Biochemist: The target is a bacterial DUF1059 domain-containing protein: MARQYIDCREFPSDSRCTVAISADSQEELMEAAVQHAVAVHGAKDTLEFREEVRRSMHAGTPPLKVA

The starting antibody Fv, numbered sequentially along each chain, is: VH: EVQLQQSGTVLARPGASVKMSCKASGYGSTDFFAHWVKQRPGQGLEWIGTIYVPTGETSYNQKFKGKAKLTAVTSASTAYMEVSSLTNEDSAVYYCTRRVLLGLEGFAYWGQGTSVTVSS VL: DVLMTQTPLSLPVSLGDQASISCRSSQSLVDSYGFNYLEWYLQKPGQSPKLLIYKASNRASGVPDRFSGSGSGTDFTLKISRVEAEDLGVYYCFQDADGYTFGGGTKLEIK

In silico complex, binder last:
Amino acid sequence: MARQYIDCREFPSDSRCTVAISADSQEELMEAAVQHAVAVHGAKDTLEFREEVRRSMHAGTPPLKVA
Amino acid sequence: EVQLQQSGTVLARPGASVKMSCKASGYGSTDFFAHWVKQRPGQGLEWIGTIYVPTGETSYNQKFKGKAKLTAVTSASTAYMEVSSLTNEDSAVYYCTRRVLLGLEGFAYWGQGTSVTVSS
Amino acid sequence: DVLMTQTPLSLPVSLGDQASISCRSSQSLVDSYGFNYLEWYLQKPGQSPKLLIYKASNRASGVPDRFSGSGSGTDFTLKISRVEAEDLGVYYCFQDADGYTFGGGTKLEIK
């Protein structure tokens, strides 16, 4: 399994969210990211949203600082 | 850098059909939902429907079922809309647009519009 | 079907005035987490619509801070604190809480 992450720090947002989520499977990462986004960012769990999340996944672990 | 380029102005007769295109470039250009919006001269905006370009899966505003048909060619990053059985009510500018849902949220990218005029 | 009603239809102003535009939905647009699925757009003459506000109150990137959105549930307001010439055009509210519906538009024009 290749570890992946998604990082809220990459997205413009009024919430100023600093959460990053990592997992060893894309399925685990997707479910965690979607649950977080629904509760914290007002996302709707739709295919359209999930495809945007998938495009935003990175291999490895989140950087210590955002450039 | 995300851009949506629409096909040109169409003059058509009542009863004909028109097929217009929306070509995407930039980030996510092969993997996106294309949304279509109608605007009659001097009127407001109406959402027509959307198509997921990779699979061709569609969702329509019930008002436009049977009037508009959405298709896509994934390898060309292009969505199409066909408007059939044209009447004067179909004379409008038709926009394609793409939503952003992470961070900035809404119809963030718009094509320039395709003007359709139906006249005898 | 969610109906979106904007008032007024036309809003004549002088440059520098405050402007206020109302949008009312036939169904609540707020979810259980408190998010309102309401957007505001400006369409300038001859141009495509441009996103101004999302989630009722958040300004889109590059939108001046003289624009502010407020409201919750079924009643929403867009305010422009000091109208400039570049603000003229037609404003639309939009909901995606249930389906996709635009309001009828409010034309902001010079007195």

Structures and binding changes alike come from a computational model that scores predicted interfaces, not from measurement.

The first mutant has L to F at heavy position 102, G to S at heavy 103 and A to S at light 97. What happens?

Structural biologist: Heavy L102 nestles against target F11, F49, E52 and V53, heavy G103 grazes target F11 and P12, and light A97's backbone hydrogen-bonds to target K44. Predicted affinity falls sharply, with no reliable placement on the target. Crowding around CDR-H3 is possible, but the substitutions cannot be separated.

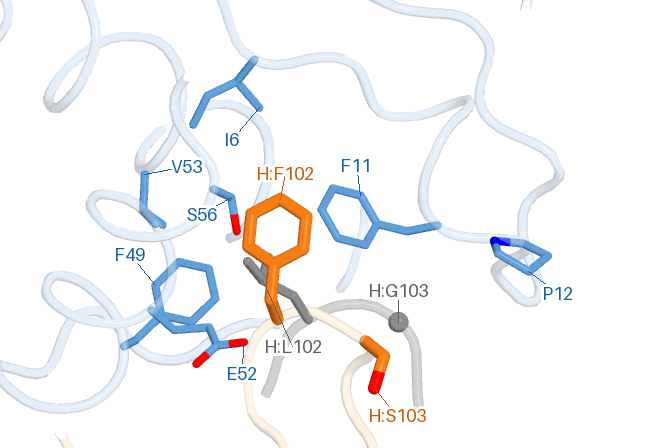
Heavy L102F and G103S near target F11, F49 and E52, with old side chains gray, new ones orange and target residues blue. In every panel, a dashed line is a polar contact in that particular model; the text counts only contacts that most of the models share.

Biochemist: What about V to Y at heavy 100, L to M at heavy 101 and A to W at light 97?

Structural biologist: Heavy V100 brushes target E52, heavy L101 lies against target E48 and F49, and light A97 bonds to target K44. This mutant ranks far lower, and its binding mode is uncertain. The added aromatic rings may be too bulky.

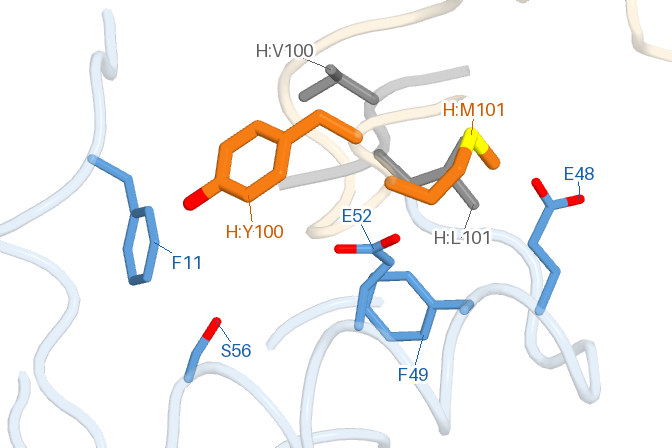
Heavy L101M and V100Y near target E48, F49 and E52.

Biochemist: And F to K at heavy 33, Y to F at light 33 and Y to H at light 37?

Structural biologist: Heavy F33 covers target L47 and E48, light Y33 meets target V38 and A39, and light Y37 hydrogen-bonds to target G42's backbone. The mutant comes out far behind in the prediction, without a dependable pose. Lysine might complement target E48, but it sacrifices a broad nonpolar face.

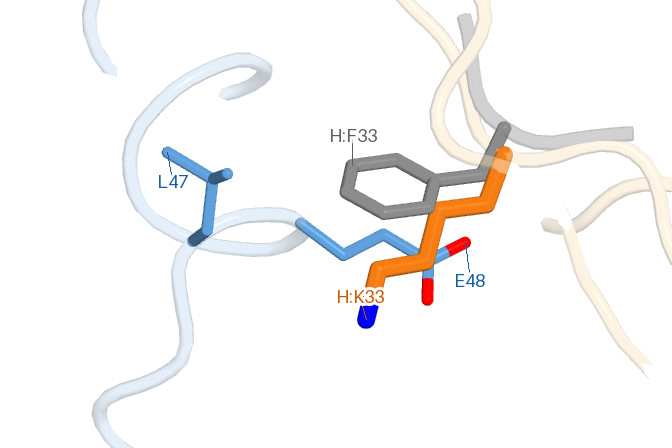
Heavy F33K, overlaid on the starting pose, beside target L47 and E48.

Biochemist: Next come D to S at heavy 31, P to K at heavy 54 and K to Y at light 55.

Structural biologist: Heavy D31 forms a salt bridge with target R55 but sits near the like-charged target E51. Heavy P54 has no steady partner, and light K55 bonds to target G42's backbone. Predicted affinity rises, making this the template, the best design so far.

Heavy S31 hydrogen-bonds to both target E51 and R55, while light Y55 lies along target H41 and G42, bonding to both backbones. Relieved repulsion and broader contact may outweigh heavy K54's approach to the positive target R54.

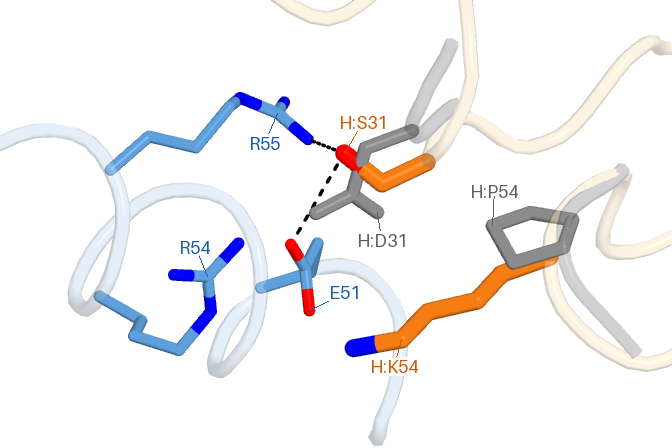
Heavy D31S and P54K near target E51, R54 and R55.

Biochemist: What does A to F at light 60 do alone?

Structural biologist: Light A60 makes no lasting target contact. The mutant is far inferior by the score. Phenylalanine makes none either, so the contacts leave this unexplained.

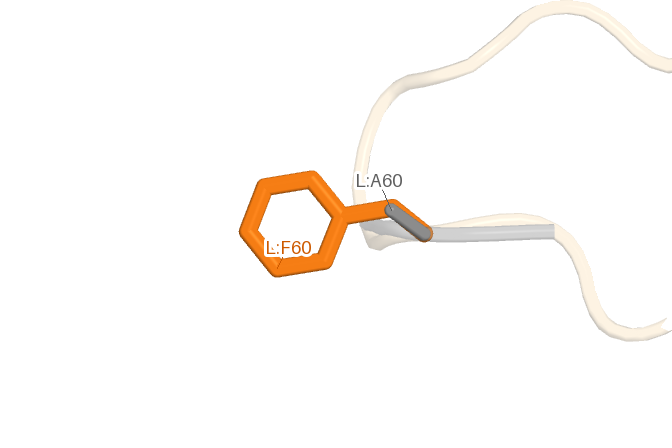
Light A60F, with no target residue close enough to draw.

Biochemist: How about G to R at heavy 28, S to Q at heavy 31 and Y to P at light 33?

Structural biologist: Heavy G28 skims target R55, heavy S31 links target E51 and R55, and light Y33 rests on target V38 and A39. A weaker binder is expected. Glutamine keeps only the backbone bond to target R55, arginine and proline find no steady partners, and heavy Y27 loses its hold on target R55. Those losses plausibly add up.

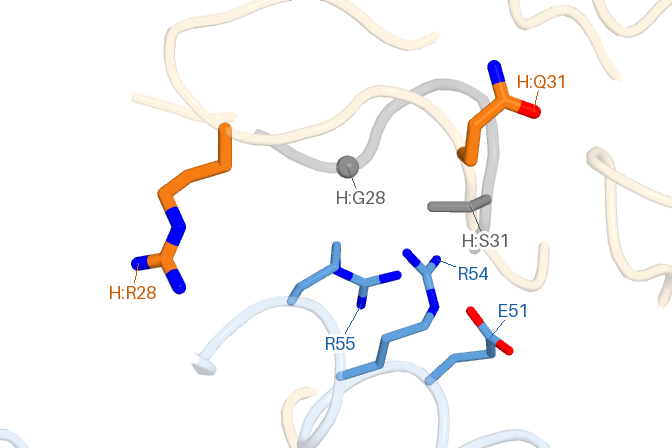
Heavy S31Q and G28R near target E51, R54 and R55.

Biochemist: Take E to D at heavy 57, F to I at light 35 and Y to L at light 54.

Structural biologist: Heavy E57 just reaches target L47, light F35 spreads over target V40, H41 and G42, and framework residue light Y54 has no stable contact. The mutant ranks far below the template, with no trustworthy pose. Losing the flat ring at light 35 is one possible cause.

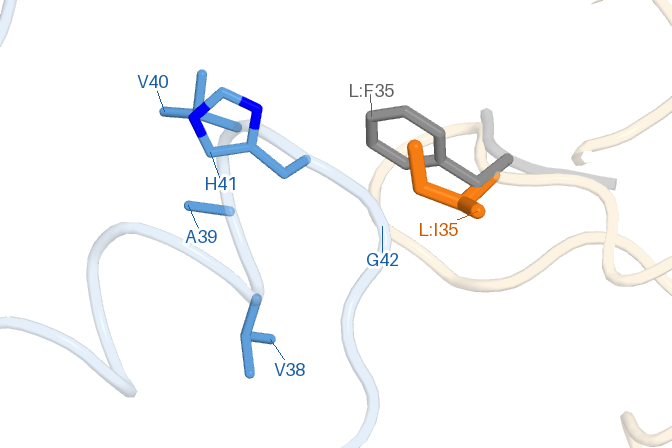
Light F35I, overlaid on the template's pose, beside target V40, H41 and G42.

Biochemist: And three light substitutions, F to W at 35, Y to F at 55 and D to R at 96?

Structural biologist: Light F35 and Y55 share target H41 and G42, and light D96's backbone bonds to target K44. Predicted affinity drops steeply, and the placement is unresolved. Tryptophan adds bulk, phenylalanine lacks tyrosine's hydroxyl, and arginine could repel target K44; any might contribute.

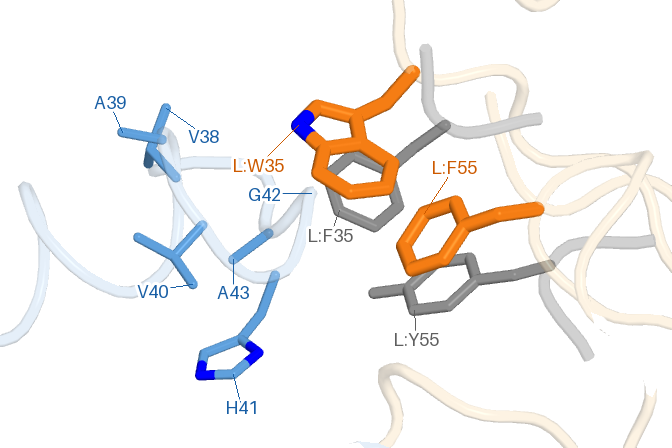
Light F35W and Y55F near target V40, H41 and G42.

Biochemist: What of D to N at light 31?

Structural biologist: Light D31 has no consistent target partner. The mutant comes out ahead in the prediction and becomes the template. Asparagine has no partner either, and light Y33 slips off target V38, so the contacts do not explain the gain. Removing a negative charge may help indirectly.

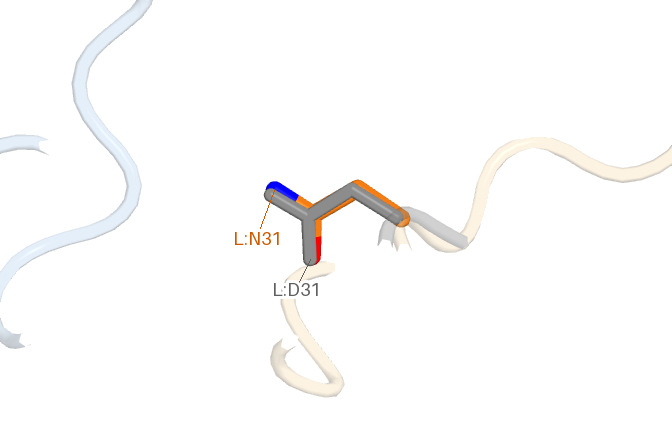
Light D31N, with no target residue within drawing range.

Biochemist: Now F to K at heavy 33, Y to L at light 37 and D to Q at light 96?

Structural biologist: Heavy F33 covers target L47 and E48, light Y37 contacts target G42 and K44, and light D96 now has a salt bridge to target K44. A much weaker binder is expected, with no credible pose. Two rings and a charge pair disappear together, so the cause is ambiguous.

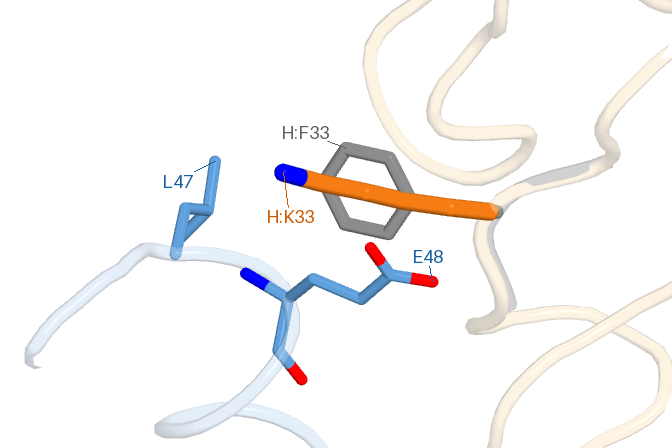
Heavy F33K, superimposed on the template's pose, near target L47 and E48.

Biochemist: Consider F to V at heavy 33, E to Y at heavy 105 and F to Y at light 35.

Structural biologist: Heavy F33 spans target L47 and E48, heavy E105 grazes target G42, and light F35 covers target V40 through G42. This ranks far lower. Light Y35 keeps those contacts and adds a bond to target V40's backbone, but heavy V33 no longer reaches target L47, heavy Y105 finds no partner, and light D96's salt bridge disappears. The losses seem to outweigh the new bond.

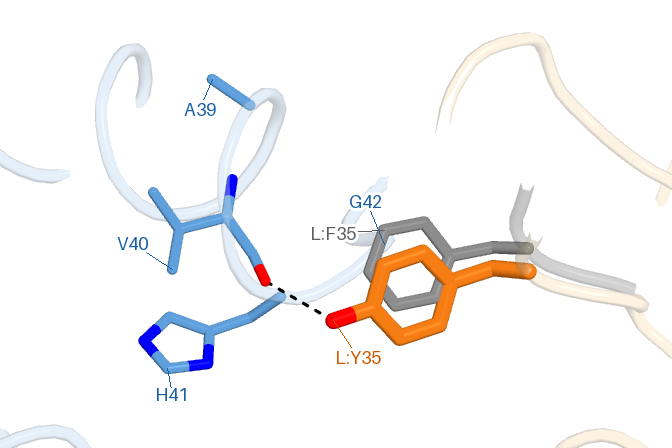
Light F35Y beside target V40, H41 and G42.

Biochemist: Then Y to F at heavy 52, E to N at heavy 105 and A to F at light 60?

Structural biologist: Heavy Y52 leans on target L47 and E51, hydrogen-bonding to the latter. Heavy E105 brushes target G42, and light A60 has no steady contact. The mutant is superior by the score, so all three substitutions enter the template.

Heavy F52 keeps the packing without the hydrogen bond, light Y33 regains target V38, and neither heavy N105 nor light F60 engages the target. Shedding another negative charge might help, but no substitution can be credited individually. Light A60F ranks far lower alone on an earlier template, so context seems to matter.

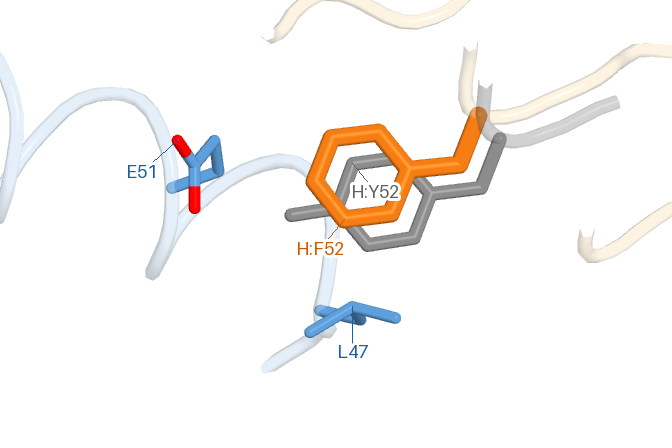
Heavy Y52F beside target L47 and E51.

Biochemist: What about F to L at heavy 52?

Structural biologist: That ring touches target L47 and E51. Predicted affinity is essentially unchanged, and the template stays. Leucine retains only target E51, which heavy S31 stops contacting. Apparently neither the ring nor that serine bond is essential here.

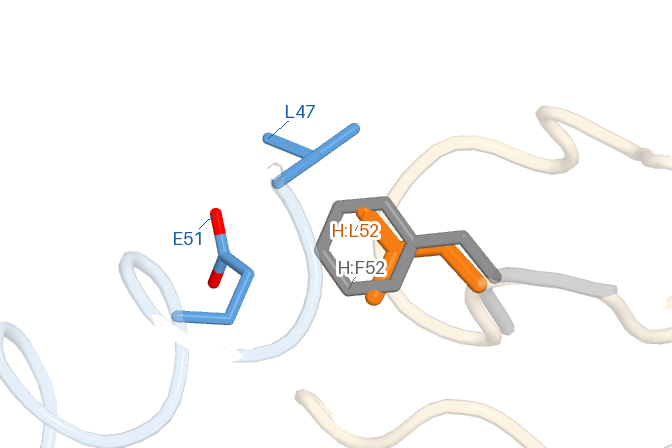
Heavy F52L near target L47 and E51.

Biochemist: And G to D at heavy 28, F to D at heavy 33 and N to W at light 58?

Structural biologist: Heavy G28 skims target R55, heavy F33 covers target L47 and E48, and light N58 hydrogen-bonds to target D14. The mutant lands far behind in the prediction. Heavy D28 gains a salt bridge to target R55, while light W58 trades its hydrogen bond for wider packing. Heavy D33 puts negative charge beside target E48, probably a costly repulsion. Bonds from heavy H35 to target E48 and heavy S31's side chain to target R55 also vanish.

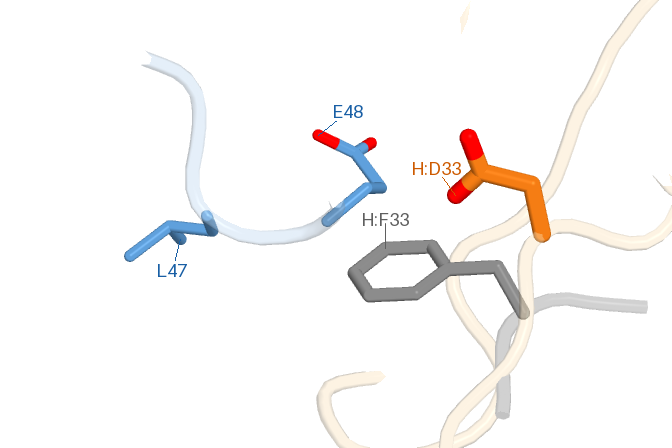
Heavy F33D beside target L47 and E48.

Biochemist: Take three heavy substitutions, E to T at 57, L to S at 101 and G to S at 103.

Structural biologist: Heavy E57 grazes target L47, heavy L101 fits against target E48, F49 and E52, and heavy G103 brushes target F11 through S13. Predicted affinity falls a long way. Heavy S101 scarcely reaches target E52, the other two lose contact, and heavy L102 loses its backbone bond. Heavy R98's new salt bridge to target E52 apparently cannot replace the leucine's packing.

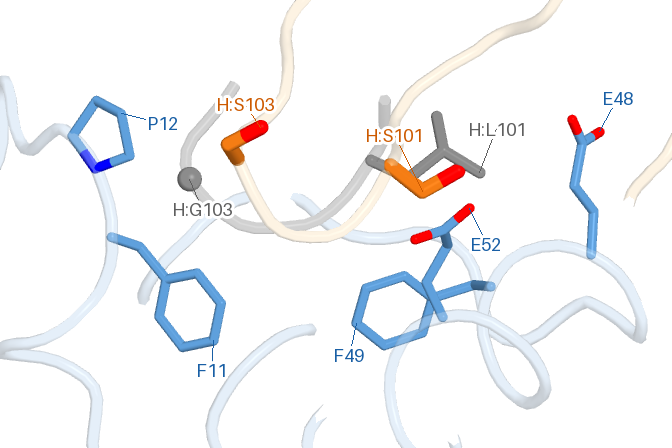
Heavy L101S and G103S near target F11, E48, F49 and E52.

Biochemist: How does L to M at heavy 102 fare?

Structural biologist: The leucine sits against target F11, F49 and E52. The mutant ranks about level, leaving the template unchanged. Methionine preserves those contacts and the backbone bond to target E52, and reaches target V53. A flexible hydrophobic chain of similar size seems to serve equally well.

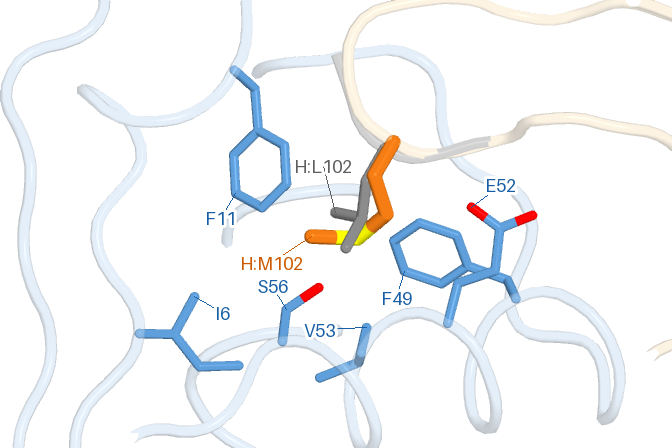
Heavy L102M among target F11, F49, E52 and V53.

Biochemist: And Y to F at light 33?

Structural biologist: The tyrosine rests on target V38 and A39. The two are comparable by the score, so tyrosine stays. Phenylalanine meets the same nonpolar pair, suggesting the hydroxyl contributes little.

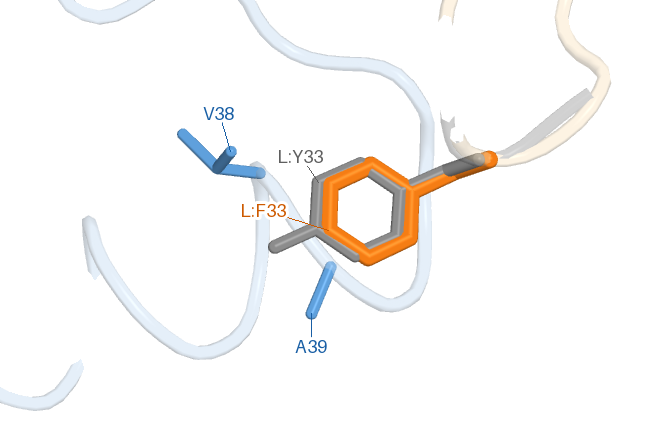
Light Y33F beside target V38 and A39.

Biochemist: What about K to W at heavy 54?

Structural biologist: The lysine now forms a salt bridge with target E51 while sitting near target R54. Similar affinity is expected, and the template stands. Tryptophan makes no steady contact, so the lysine's attraction and repulsion may roughly cancel.

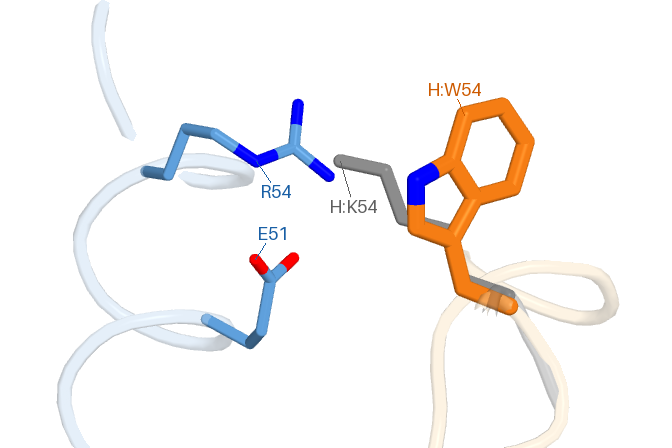
Heavy K54W near target E51 and R54.

Biochemist: Which design is best overall?

Structural biologist: The template carrying heavy D31S, Y52F, P54K and E105N with light D31N, K55Y and A60F. It ranks far above the start, with a confidently predicted interface: VH: EVQLQQSGTVLARPGASVKMSCKASGYGSTSFFAHWVKQRPGQGLEWIGTIFVKTGETSYNQKFKGKAKLTAVTSASTAYMEVSSLTNEDSAVYYCTRRVLLGLNGFAYWGQGTSVTVSS VL: DVLMTQTPLSLPVSLGDQASISCRSSQSLVNSYGFNYLEWYLQKPGQSPKLLIYYASNRFSGVPDRFSGSGSGTDFTLKISRVEAEDLGVYYCFQDADGYTFGGGTKLEIK

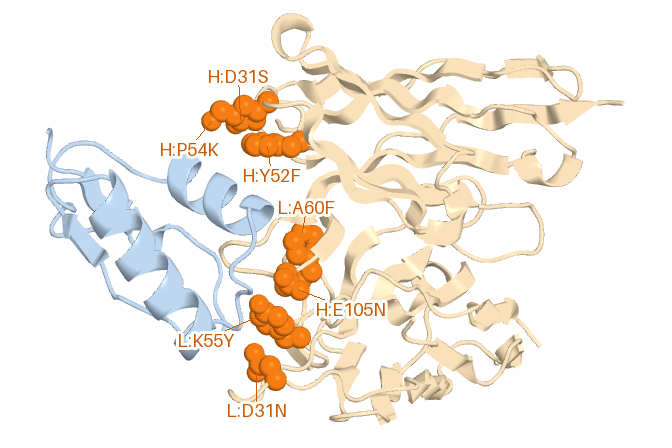
The whole final complex, target pale blue and binder pale orange, with side chains that differ from the start as orange spheres.

Biochemist: So what does this target want from a binder?

Structural biologist: The predictions favor hydrophobic side chains around target F49: leucine at heavy 101, and leucine or methionine at heavy 102, with backbone bonds to target E52. Along the same target helix, they favor phenylalanine at heavy 33 over L47 and E48, heavy H35 bonding to E48, a small neutral polar residue at heavy 31 between E51 and R55, and heavy Y27 against R55. Heavy 52 and 54 look more tolerant.

The target stretch from V38 to K44 appears to suit aromatic rings: tyrosine or phenylalanine at light 33, phenylalanine at light 35, and tyrosines at light 37 and 55 bonding to exposed backbone. Light N58 and D96 add polar contacts to target D14 and K44, respectively.

The predictions disfavor charged or smaller residues at heavy 33, added bulk or lost hydrophobicity at the CDR-H3 tip, and removing the light chain's contacting rings. Those warnings rest on combined substitutions, so each is an inference.